Student: What surface does this minibinder cover on its target, profilin from Rhabditomorpha?

Target: MSGWNAYIDNMITAAPSIKRAAIIGSDGSVWARTEADNVFRATDAELKTFVALFDDITNVPSKGADIEGIHYVVPRTEENLIFGKRENTGFFAVKTKSAVLIAVYEGPNEVAATVRNTVESVGGYLLTAGY

Starting binder: MEEFFKEITKSGPMNLEEFDEFLRKSIRYFRENGLPVDAELILEKYVEAQGLKSEYDFSDDDLITLQRVLSEEQ

Predicted starting complex, target first:
Amino acid sequence: MSGWNAYIDNMITAAPSIKRAAIIGSDGSVWARTEADNVFRATDAELKTFVALFDDITNVPSKGADIEGIHYVVPRTEENLIFGKRENTGFFAVKTKSAVLIAVYEGPNEVAATVRNTVESVGGYLLTAGY
Amino acid sequence: MEEFFKEITKSGPMNLEEFDEFLRKSIRYFRENGLPVDAELILEKYVEAQGLKSEYDFSDDDLITLQRVLSEEQ
């Protein structure tokens, strides 16, 4: 329990354009999230719906994705990756064995690759740890 | 299939109406040939035609058009 926040801190340190983040269990439960002035504000219902997107991954681009009450266009997906974009913000979500990592970033399009690589790298640490 | 994309992108950069039609033609091409729709390839060909660095450089109008077409072609 105390270790989950370290993964969030690691992502933000590695990619400062990440403004909010969370680690969500397969049932939609919050294992960790950014707090204080940068609270990740997704509702329980929204998180359950979001996590379920990975169960029908090829249909996500036709619907888009909602998180924190914000609708994102999802241009395409990969087996364990959803990228959403809206104006000067976006998110990357990476599914591991037991969890979904979500990072919401702000900035010019040039930052997106770094954010993706960071979220995927931290997701890899979770997988290596058995999650 | 390379010939298909070469033909439909040969005029170079597309406006939004042309992008809409490109998406629909591409999706229908895969389906008419009994292939799963390869979204990654379709978007890669658009990126190339527009001279973009990557799909991360899609404009808001591109994104709106894309989601609309995908919803309608579902």
């Amino acid at each position: 329990m105390s270790g989950w926040n370290a993964y969030i801190d690691n992502m933000i340190t590695a990619a400062p354009s990440i403004k909010r983040a969370a680690i969500i269990g397969s049932d939609g439960s919050v294992w960790a999230r950014t707090e204080a002035d940068n609270v990740f504000r997704a509702t329980d219902a929204e998180l359950k719906t979001f996590v379920a997107l990975f169960d029908d991954i090829t249909n996500v681009p036709s619907k888009g994705a909602d998180i924190e009450g914000i609708h994102y266009v999802v241009p395409r997906t990969e087996e364990n990756l959803i990228f959403g974009k809206r104006e000067n913000t976006g998110f990357f979500a990476v599914k591991t064995k037991s969890a979904v990592l979500i990072a919401v970033y702000e900035g010019p399009n040039e930052v997106a690759a770094t954010v993706r690589n960071t979220v995927e790298s931290v997701g890899g640490y979770l997988l290596t740890a058995g999650y | 299939m390379e010939e298909f994309f070469k033909e439909i992108t040969k005029s170079g950069p597309m406006n939004l109406e042309e992008f809409d039609e490109f998406l629909r033609k591409s999706i229908r091409y895969f389906r008419e040939n009994g292939l799963p729709v390869d979204a990654e390839l379709i978007l890669e060909k658009y990126v190339e035609a527009q001279g973009l660095k990557s799909e991360y450089d899609f404009s808001d109008d591109d994104l709106i058009t894309l989601q609309r077409v995908l919803s309608e072609e579902q």

Tutor: It covers several strands and the neighboring loops and helices. Every structure and binding effect here is a computational judgment, not a measurement. Each variant is built on and compared with the reference, the best design so far.

Student: Is p.Ala39Leu with p.Gln67Gly likely to make the binder stickier? Its Ala39 grazes target Arg76, while its Gln67 rests on target Val73 and hydrogen-bonds to His71 and the Lys63 backbone.

Tutor: No, likely far less sticky. No reliable pose emerges. Glycine would forfeit those side-chain contacts, though either swap could be responsible.

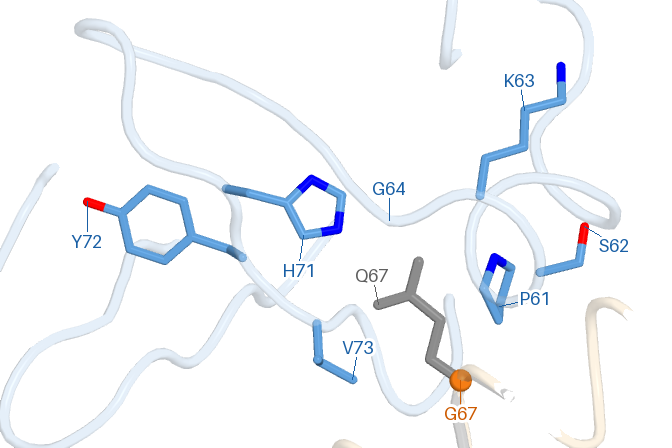
The p.Gln67Gly swap overlaid on the earlier pose, old residue gray and new orange, with target Lys63, His71 and Val73 in blue. The close-ups each come from a single predicted structure, whose polar contacts are dashed; a bond that most other predictions lack is treated as absent in the text.

Student: Is it true that p.Asp57Gln would leave binding unaffected? That loop aspartate only brushes target Asn109.

Tutor: No, predicted binding drops sharply, and placement becomes uncertain. So slight a contact doesn't explain the loss.

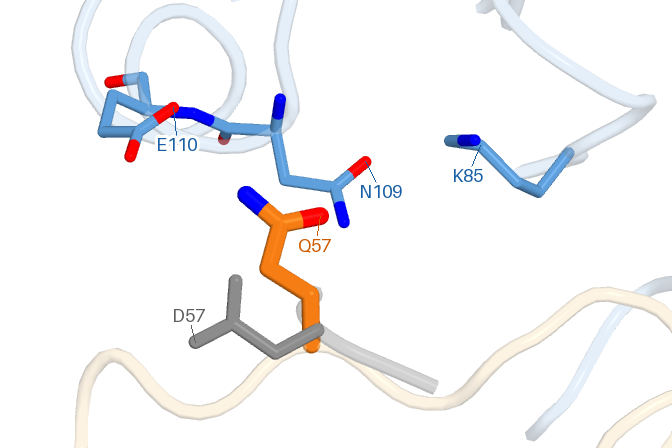
The p.Asp57Gln swap on the earlier pose, near target Lys85 and Asn109.

Student: Is p.Glu55Asp with p.Leu66Phe worth it? Binder Glu55 forms a salt bridge with target Arg76, and binder Leu66 touches target Pro75.

Tutor: Probably not; binding is predicted to fall steeply, without a dependable pose. Shorter reach or added bulk might be responsible.

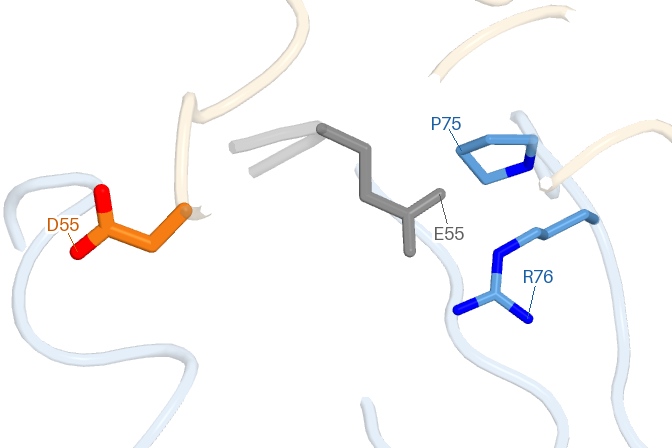
The p.Glu55Asp swap on the earlier pose, beside target Pro75 and Arg76.

Student: Should I expect p.Tyr56Ser with p.Phe58Gln to change binding? Binder Tyr56 nestles against target Phe83, Phe92, Ala112 and Ala113, hydrogen-bonding to Asn109 and Arg116. Binder Phe58 skims that Asn109.

Tutor: Expect a change, much for the worse. The binder finds no convincing position, plausibly because its loop loses so much nonpolar surface.

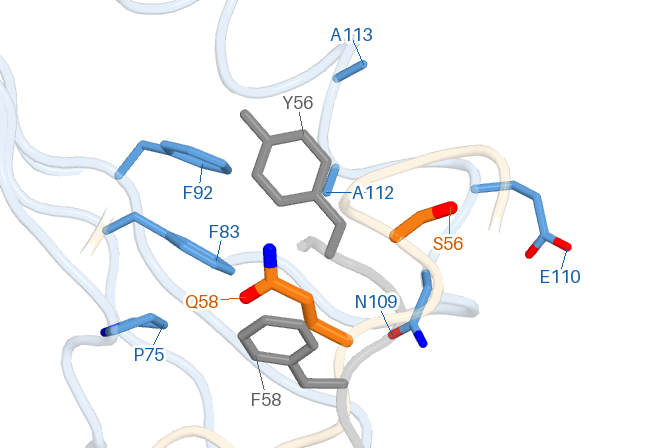
The p.Tyr56Ser and p.Phe58Gln swaps on the earlier pose, with target Pro75, Phe83 and Phe92.

Student: Would p.Glu40Asn with p.Gln67Glu make it stickier? Glu40, in binder helix 3, leans on target Arg76; Gln67, in helix 4, meets target Lys63, His71 and Val73.

Tutor: Yes, likely far stickier, and this becomes the reference. Binder Asn40 keeps the Arg76 contact and hydrogen-bonds to the target's Thr77 backbone. Binder Glu67 loses Lys63, keeps Val73, and both bonds to and presses against His71. A carboxylate may suit that histidine, but this pair alone cannot assign credit.

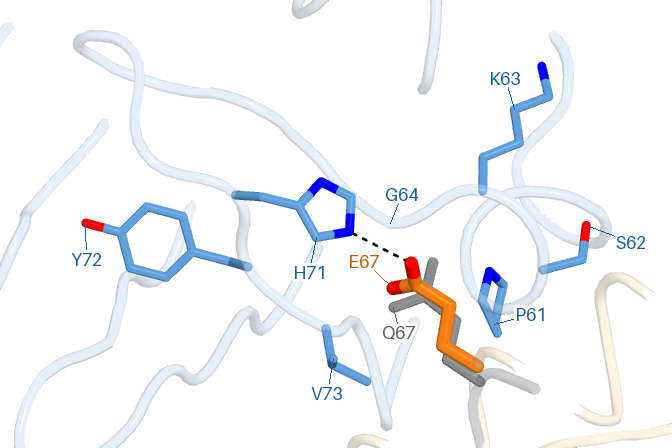
The p.Gln67Glu swap beside target Lys63, His71 and Val73.

Student: Would p.Tyr56Met with p.Leu70Tyr leave binding unaffected? The tyrosine covers the target's Phe83 and Phe92 patch; the leucine touches target Pro61 and Ser62.

Tutor: No, computed binding drops greatly. Both replacements keep their partners, though binder Asp60 loses its bond to target Glu87, and binder Glu67 its packing against target His71. Perhaps the new shapes fit less well.

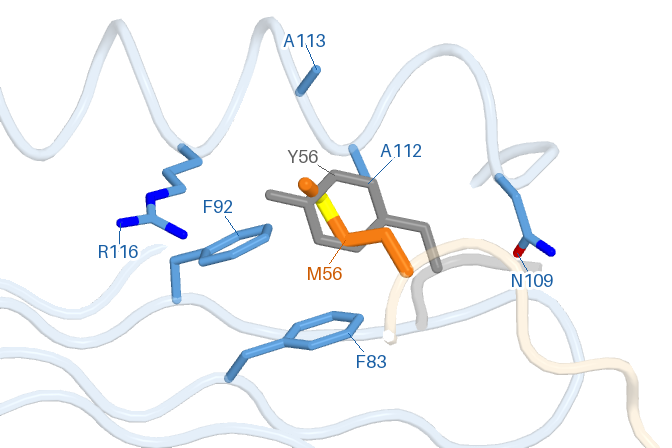
The p.Tyr56Met swap among target Phe83, Phe92, Ala112 and Ala113.

Student: Is p.Asp57Ser worthwhile, where aspartate just grazes target Asn109?

Tutor: Probably not; a large loss is predicted, with no settled pose. Aspartate may help shape the binder's loop.

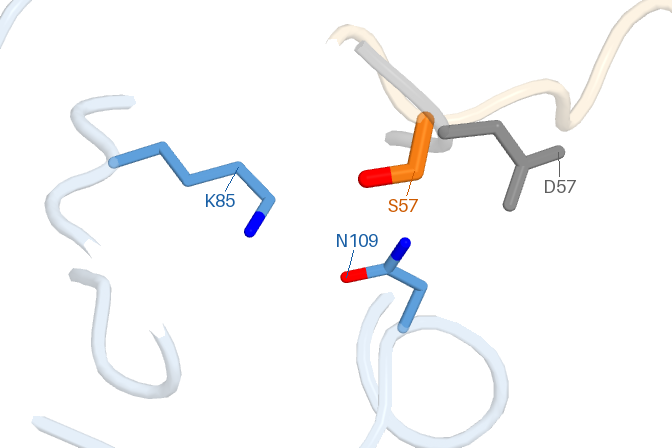
The p.Asp57Ser swap on the earlier pose, near target Lys85 and Asn109.

Student: Should p.Glu67Thr leave binding intact or change it? The glutamate engages target His71 and Val73.

Tutor: Change it, much for the worse in the prediction. Docking is uncertain; threonine is neutral and probably too short to reach the histidine.

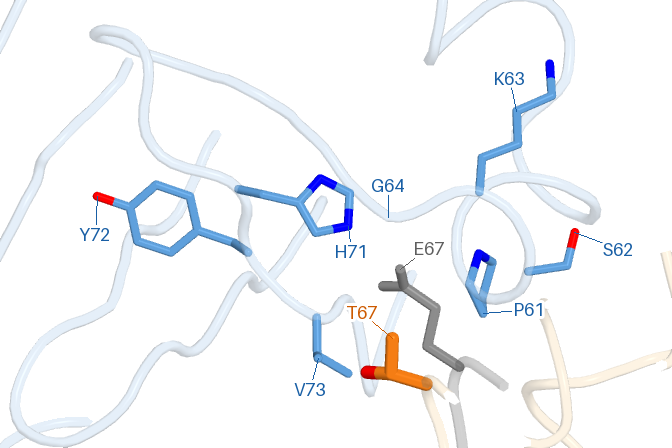
The p.Glu67Thr swap near target His71 and Val73.

Student: Is p.Glu44Thr with p.Gln74Ser likely to be stickier? Binder Glu44 has no consistent partner, while binder Gln74 hydrogen-bonds to target Ser62.

Tutor: No, likely unchanged, so the reference stays. The threonine brushes target Arg76, the serine only skims Ser62, and binder Glu67 gains a bond to the target's Gly64 backbone. The Ser62 bond seems dispensable.

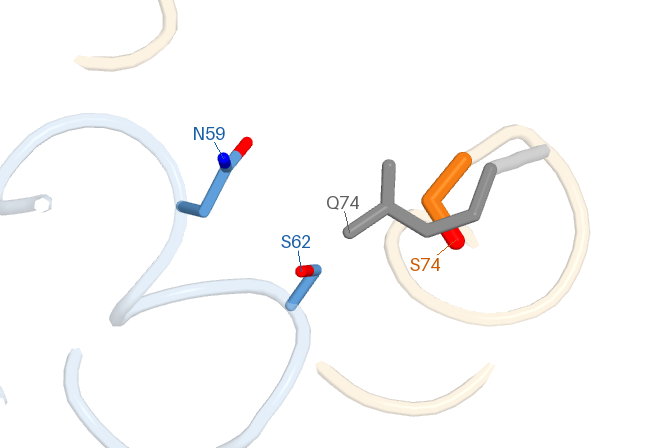
The p.Gln74Ser swap near target Asn59 and Ser62.

Student: Is binding unaffected by p.Asp60Tyr? This helix 4 aspartate lies against target Glu87 and hydrogen-bonds to its backbone.

Tutor: No, modelled binding drops. Tyrosine contacts target Arg86 and Glu87 without that bond, and packing apparently cannot compensate.

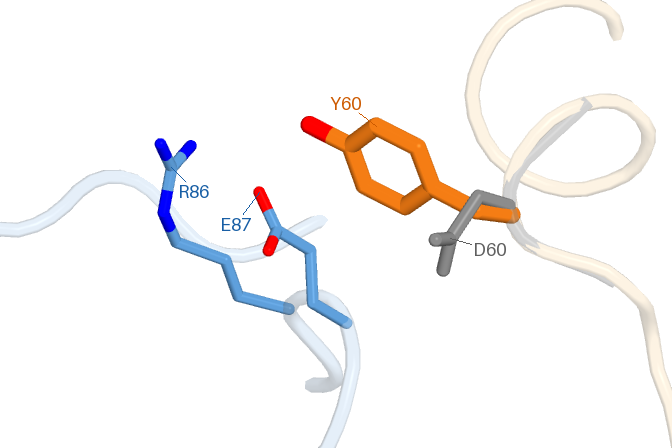
The p.Asp60Tyr swap beside target Arg86 and Glu87.

Student: What about p.Asp57Arg, at that light contact with target Asn109? Worth it?

Tutor: Probably not; predicted binding falls heavily, with no trustworthy placement. Glutamine, serine and arginine all fare badly, suggesting that aspartate's charge or loop geometry matters.

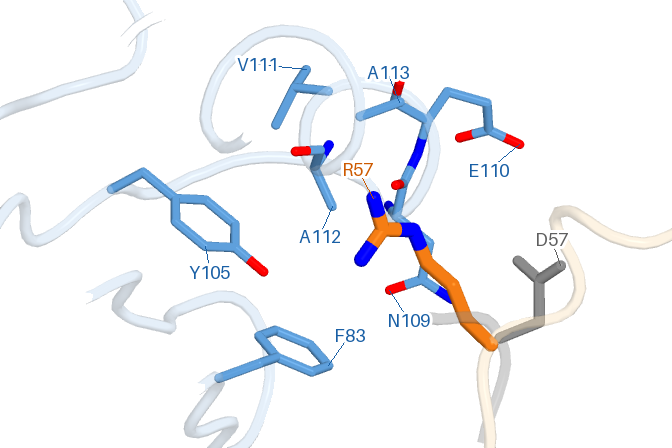
The p.Asp57Arg swap on the earlier pose, near target Asn109 and Glu110.

Student: Should I expect p.Glu55Ile to change binding? In the reference, this loop glutamate rests against target Arg76 and Phe83.

Tutor: Expect a change for the better, making this the new reference. Isoleucine keeps only the Phe83 contact, and a nonpolar side chain probably suits that ring better than a charged one.

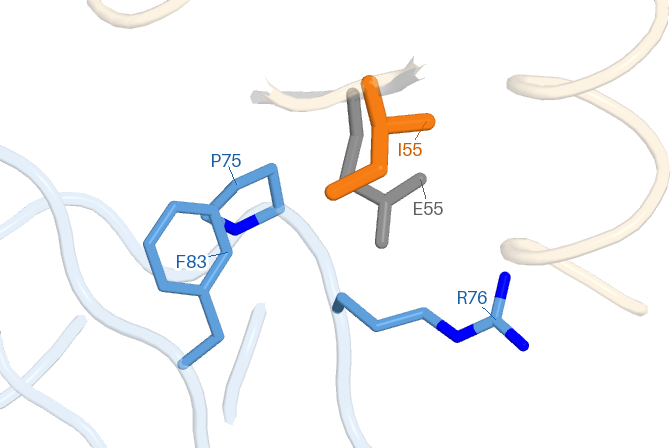
The p.Glu55Ile swap with target Pro75, Arg76 and Phe83.

Student: Would p.Tyr56Thr with p.Asp60Lys be stickier? The tyrosine covers the target's Phe83 and Phe92; the aspartate bonds to its Glu87 backbone.

Tutor: No, likely much less sticky. No clear pose forms, perhaps through losing the ring, the hydrogen bond, or both.

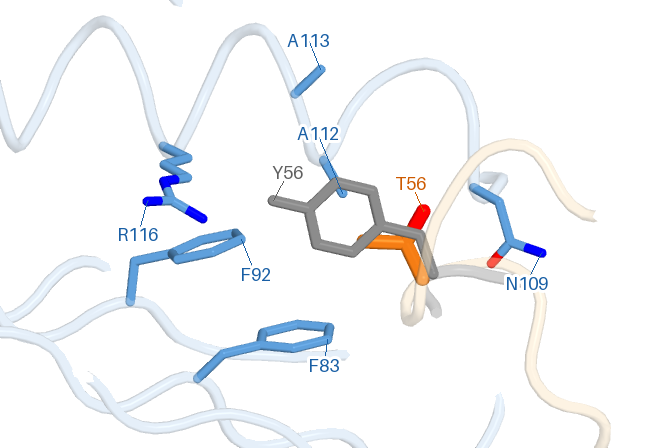
The p.Tyr56Thr swap among target Phe83, Phe92 and Ala113.

Student: Would p.Asp60Gly with p.Glu67Lys leave binding alone? The aspartate holds target Glu87; the glutamate now bonds to target His71 and the Gly64 backbone.

Tutor: No, predicted binding plunges and the pose is unresolved. Charge reversal could disrupt the histidine contact, while glycine could loosen the binder's helix.

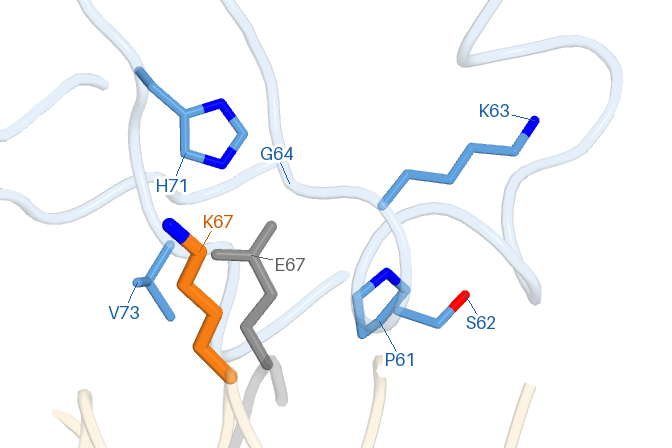
The p.Glu67Lys swap near target Gly64, His71 and Val73.

Student: Is p.Leu43Gln with p.Glu67Thr worth trying? The leucine sits on target Pro75, and the glutamate meets target Gly64, His71 and Val73.

Tutor: Probably not; binding is predicted to fall. The pose shifts, glutamine only grazes target Pro75 and Arg76, and threonine retains just Val73. Binder Tyr56 also loses target Asn109 and Ala112, so the cost may be spread across the interface.

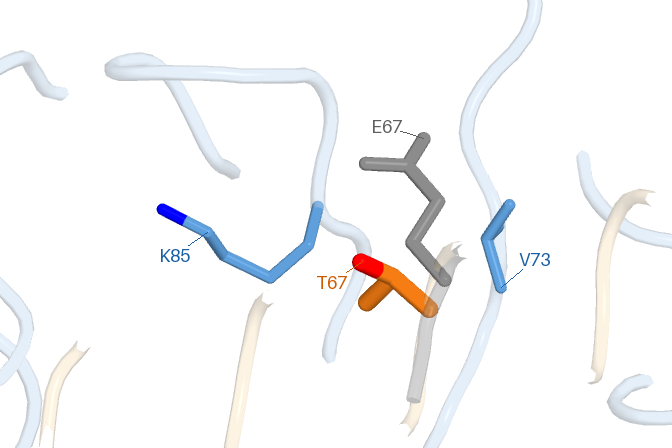
The p.Glu67Thr swap, with the old binder overlaid on the new pose, near target Val73 and Lys85.

Student: Should p.Phe58Val with p.Glu67Ser leave binding intact or change it? The phenylalanine now lies on target Pro75; the glutamate bonds to target Gly64 and His71.

Tutor: Change it, for the worse as modelled. Valine has no lasting contact, and serine touches only target Val73. Binder Asp60 trades target Glu87 for a salt bridge with Lys85. Both replacements may lack reach.

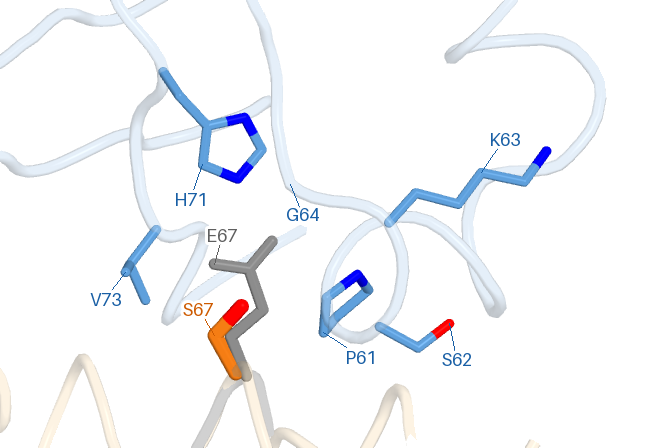
The p.Glu67Ser swap near target Gly64, His71 and Val73.

Student: Is p.Glu67Asp likely to be stickier, where glutamate contacts target Gly64, His71 and Val73?

Tutor: No, likely far less sticky, with no credible pose. Aspartate keeps the charge but is a carbon shorter, suggesting that length matters.

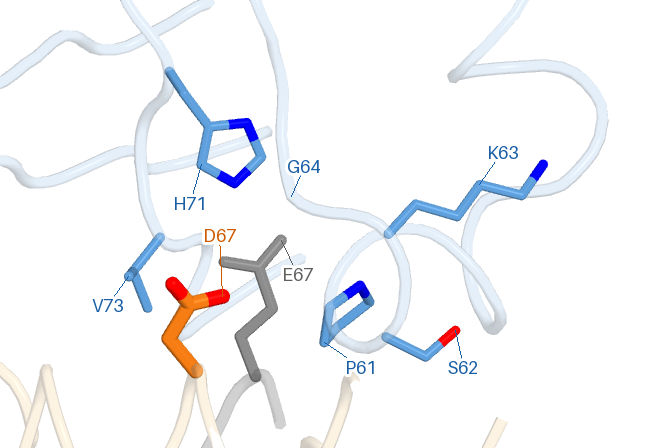
The p.Glu67Asp swap with target Gly64, His71 and Val73.

Student: Is it true that p.Glu67Gln, at those same contacts, would leave binding unaffected?

Tutor: No, predicted binding drops sharply. Glutamine bonds to target His71 and the Lys63 backbone and touches Val73, but lacks the Gly64 bond and His71 packing. Its length matches glutamate's, so charge probably matters too. This isolates a benefit from binder Glu67, while that of Asn40 remains unknown.

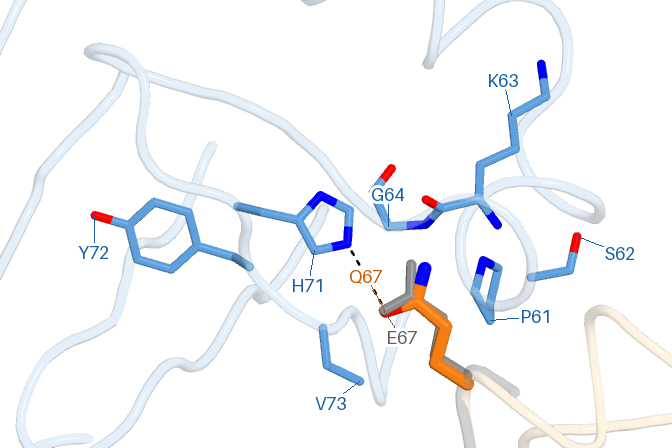
The p.Glu67Gln swap beside target Lys63, Gly64, His71 and Val73.

Student: Which design ranks highest, and what does this target want?

Tutor: The one carrying p.Glu40Asn, p.Glu55Ile and p.Gln67Glu, with a confidently modelled interface and far better predicted binding than the start.

Its sequence: MEEFFKEITKSGPMNLEEFDEFLRKSIRYFRENGLPVDANLILEKYVEAQGLKSIYDFSDDDLITLERVLSEEQ

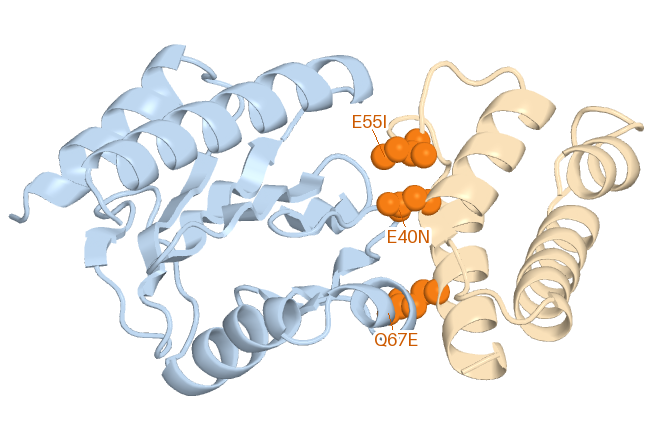
The whole final complex, target pale blue and binder pale orange, with side chains that differ from the start as orange spheres.

Tutor: The predictions favor glutamate at binder position 67, apparently for both its reach and its charge beside target His71. In the binder's loop, they favor nonpolar Ile55 against target Phe83, and Asp57 despite its sparse contact. Binder Tyr56 seems to suit the target's Phe83 and Phe92 patch, though it is only ever swapped alongside another residue.

They also favor keeping binder Asp60 for the target's Glu87 backbone and, less certainly, binder Asn40 by target Thr77 and the binder's nonpolar Leu43, Phe58, Leu63 and Leu66 around target Pro75. Binder positions 44 and 74 look tolerant. Avoid shortening or neutralizing the binder's Glu67, replacing its Asp57 or Asp60, or stripping the aromatic rings from its loop.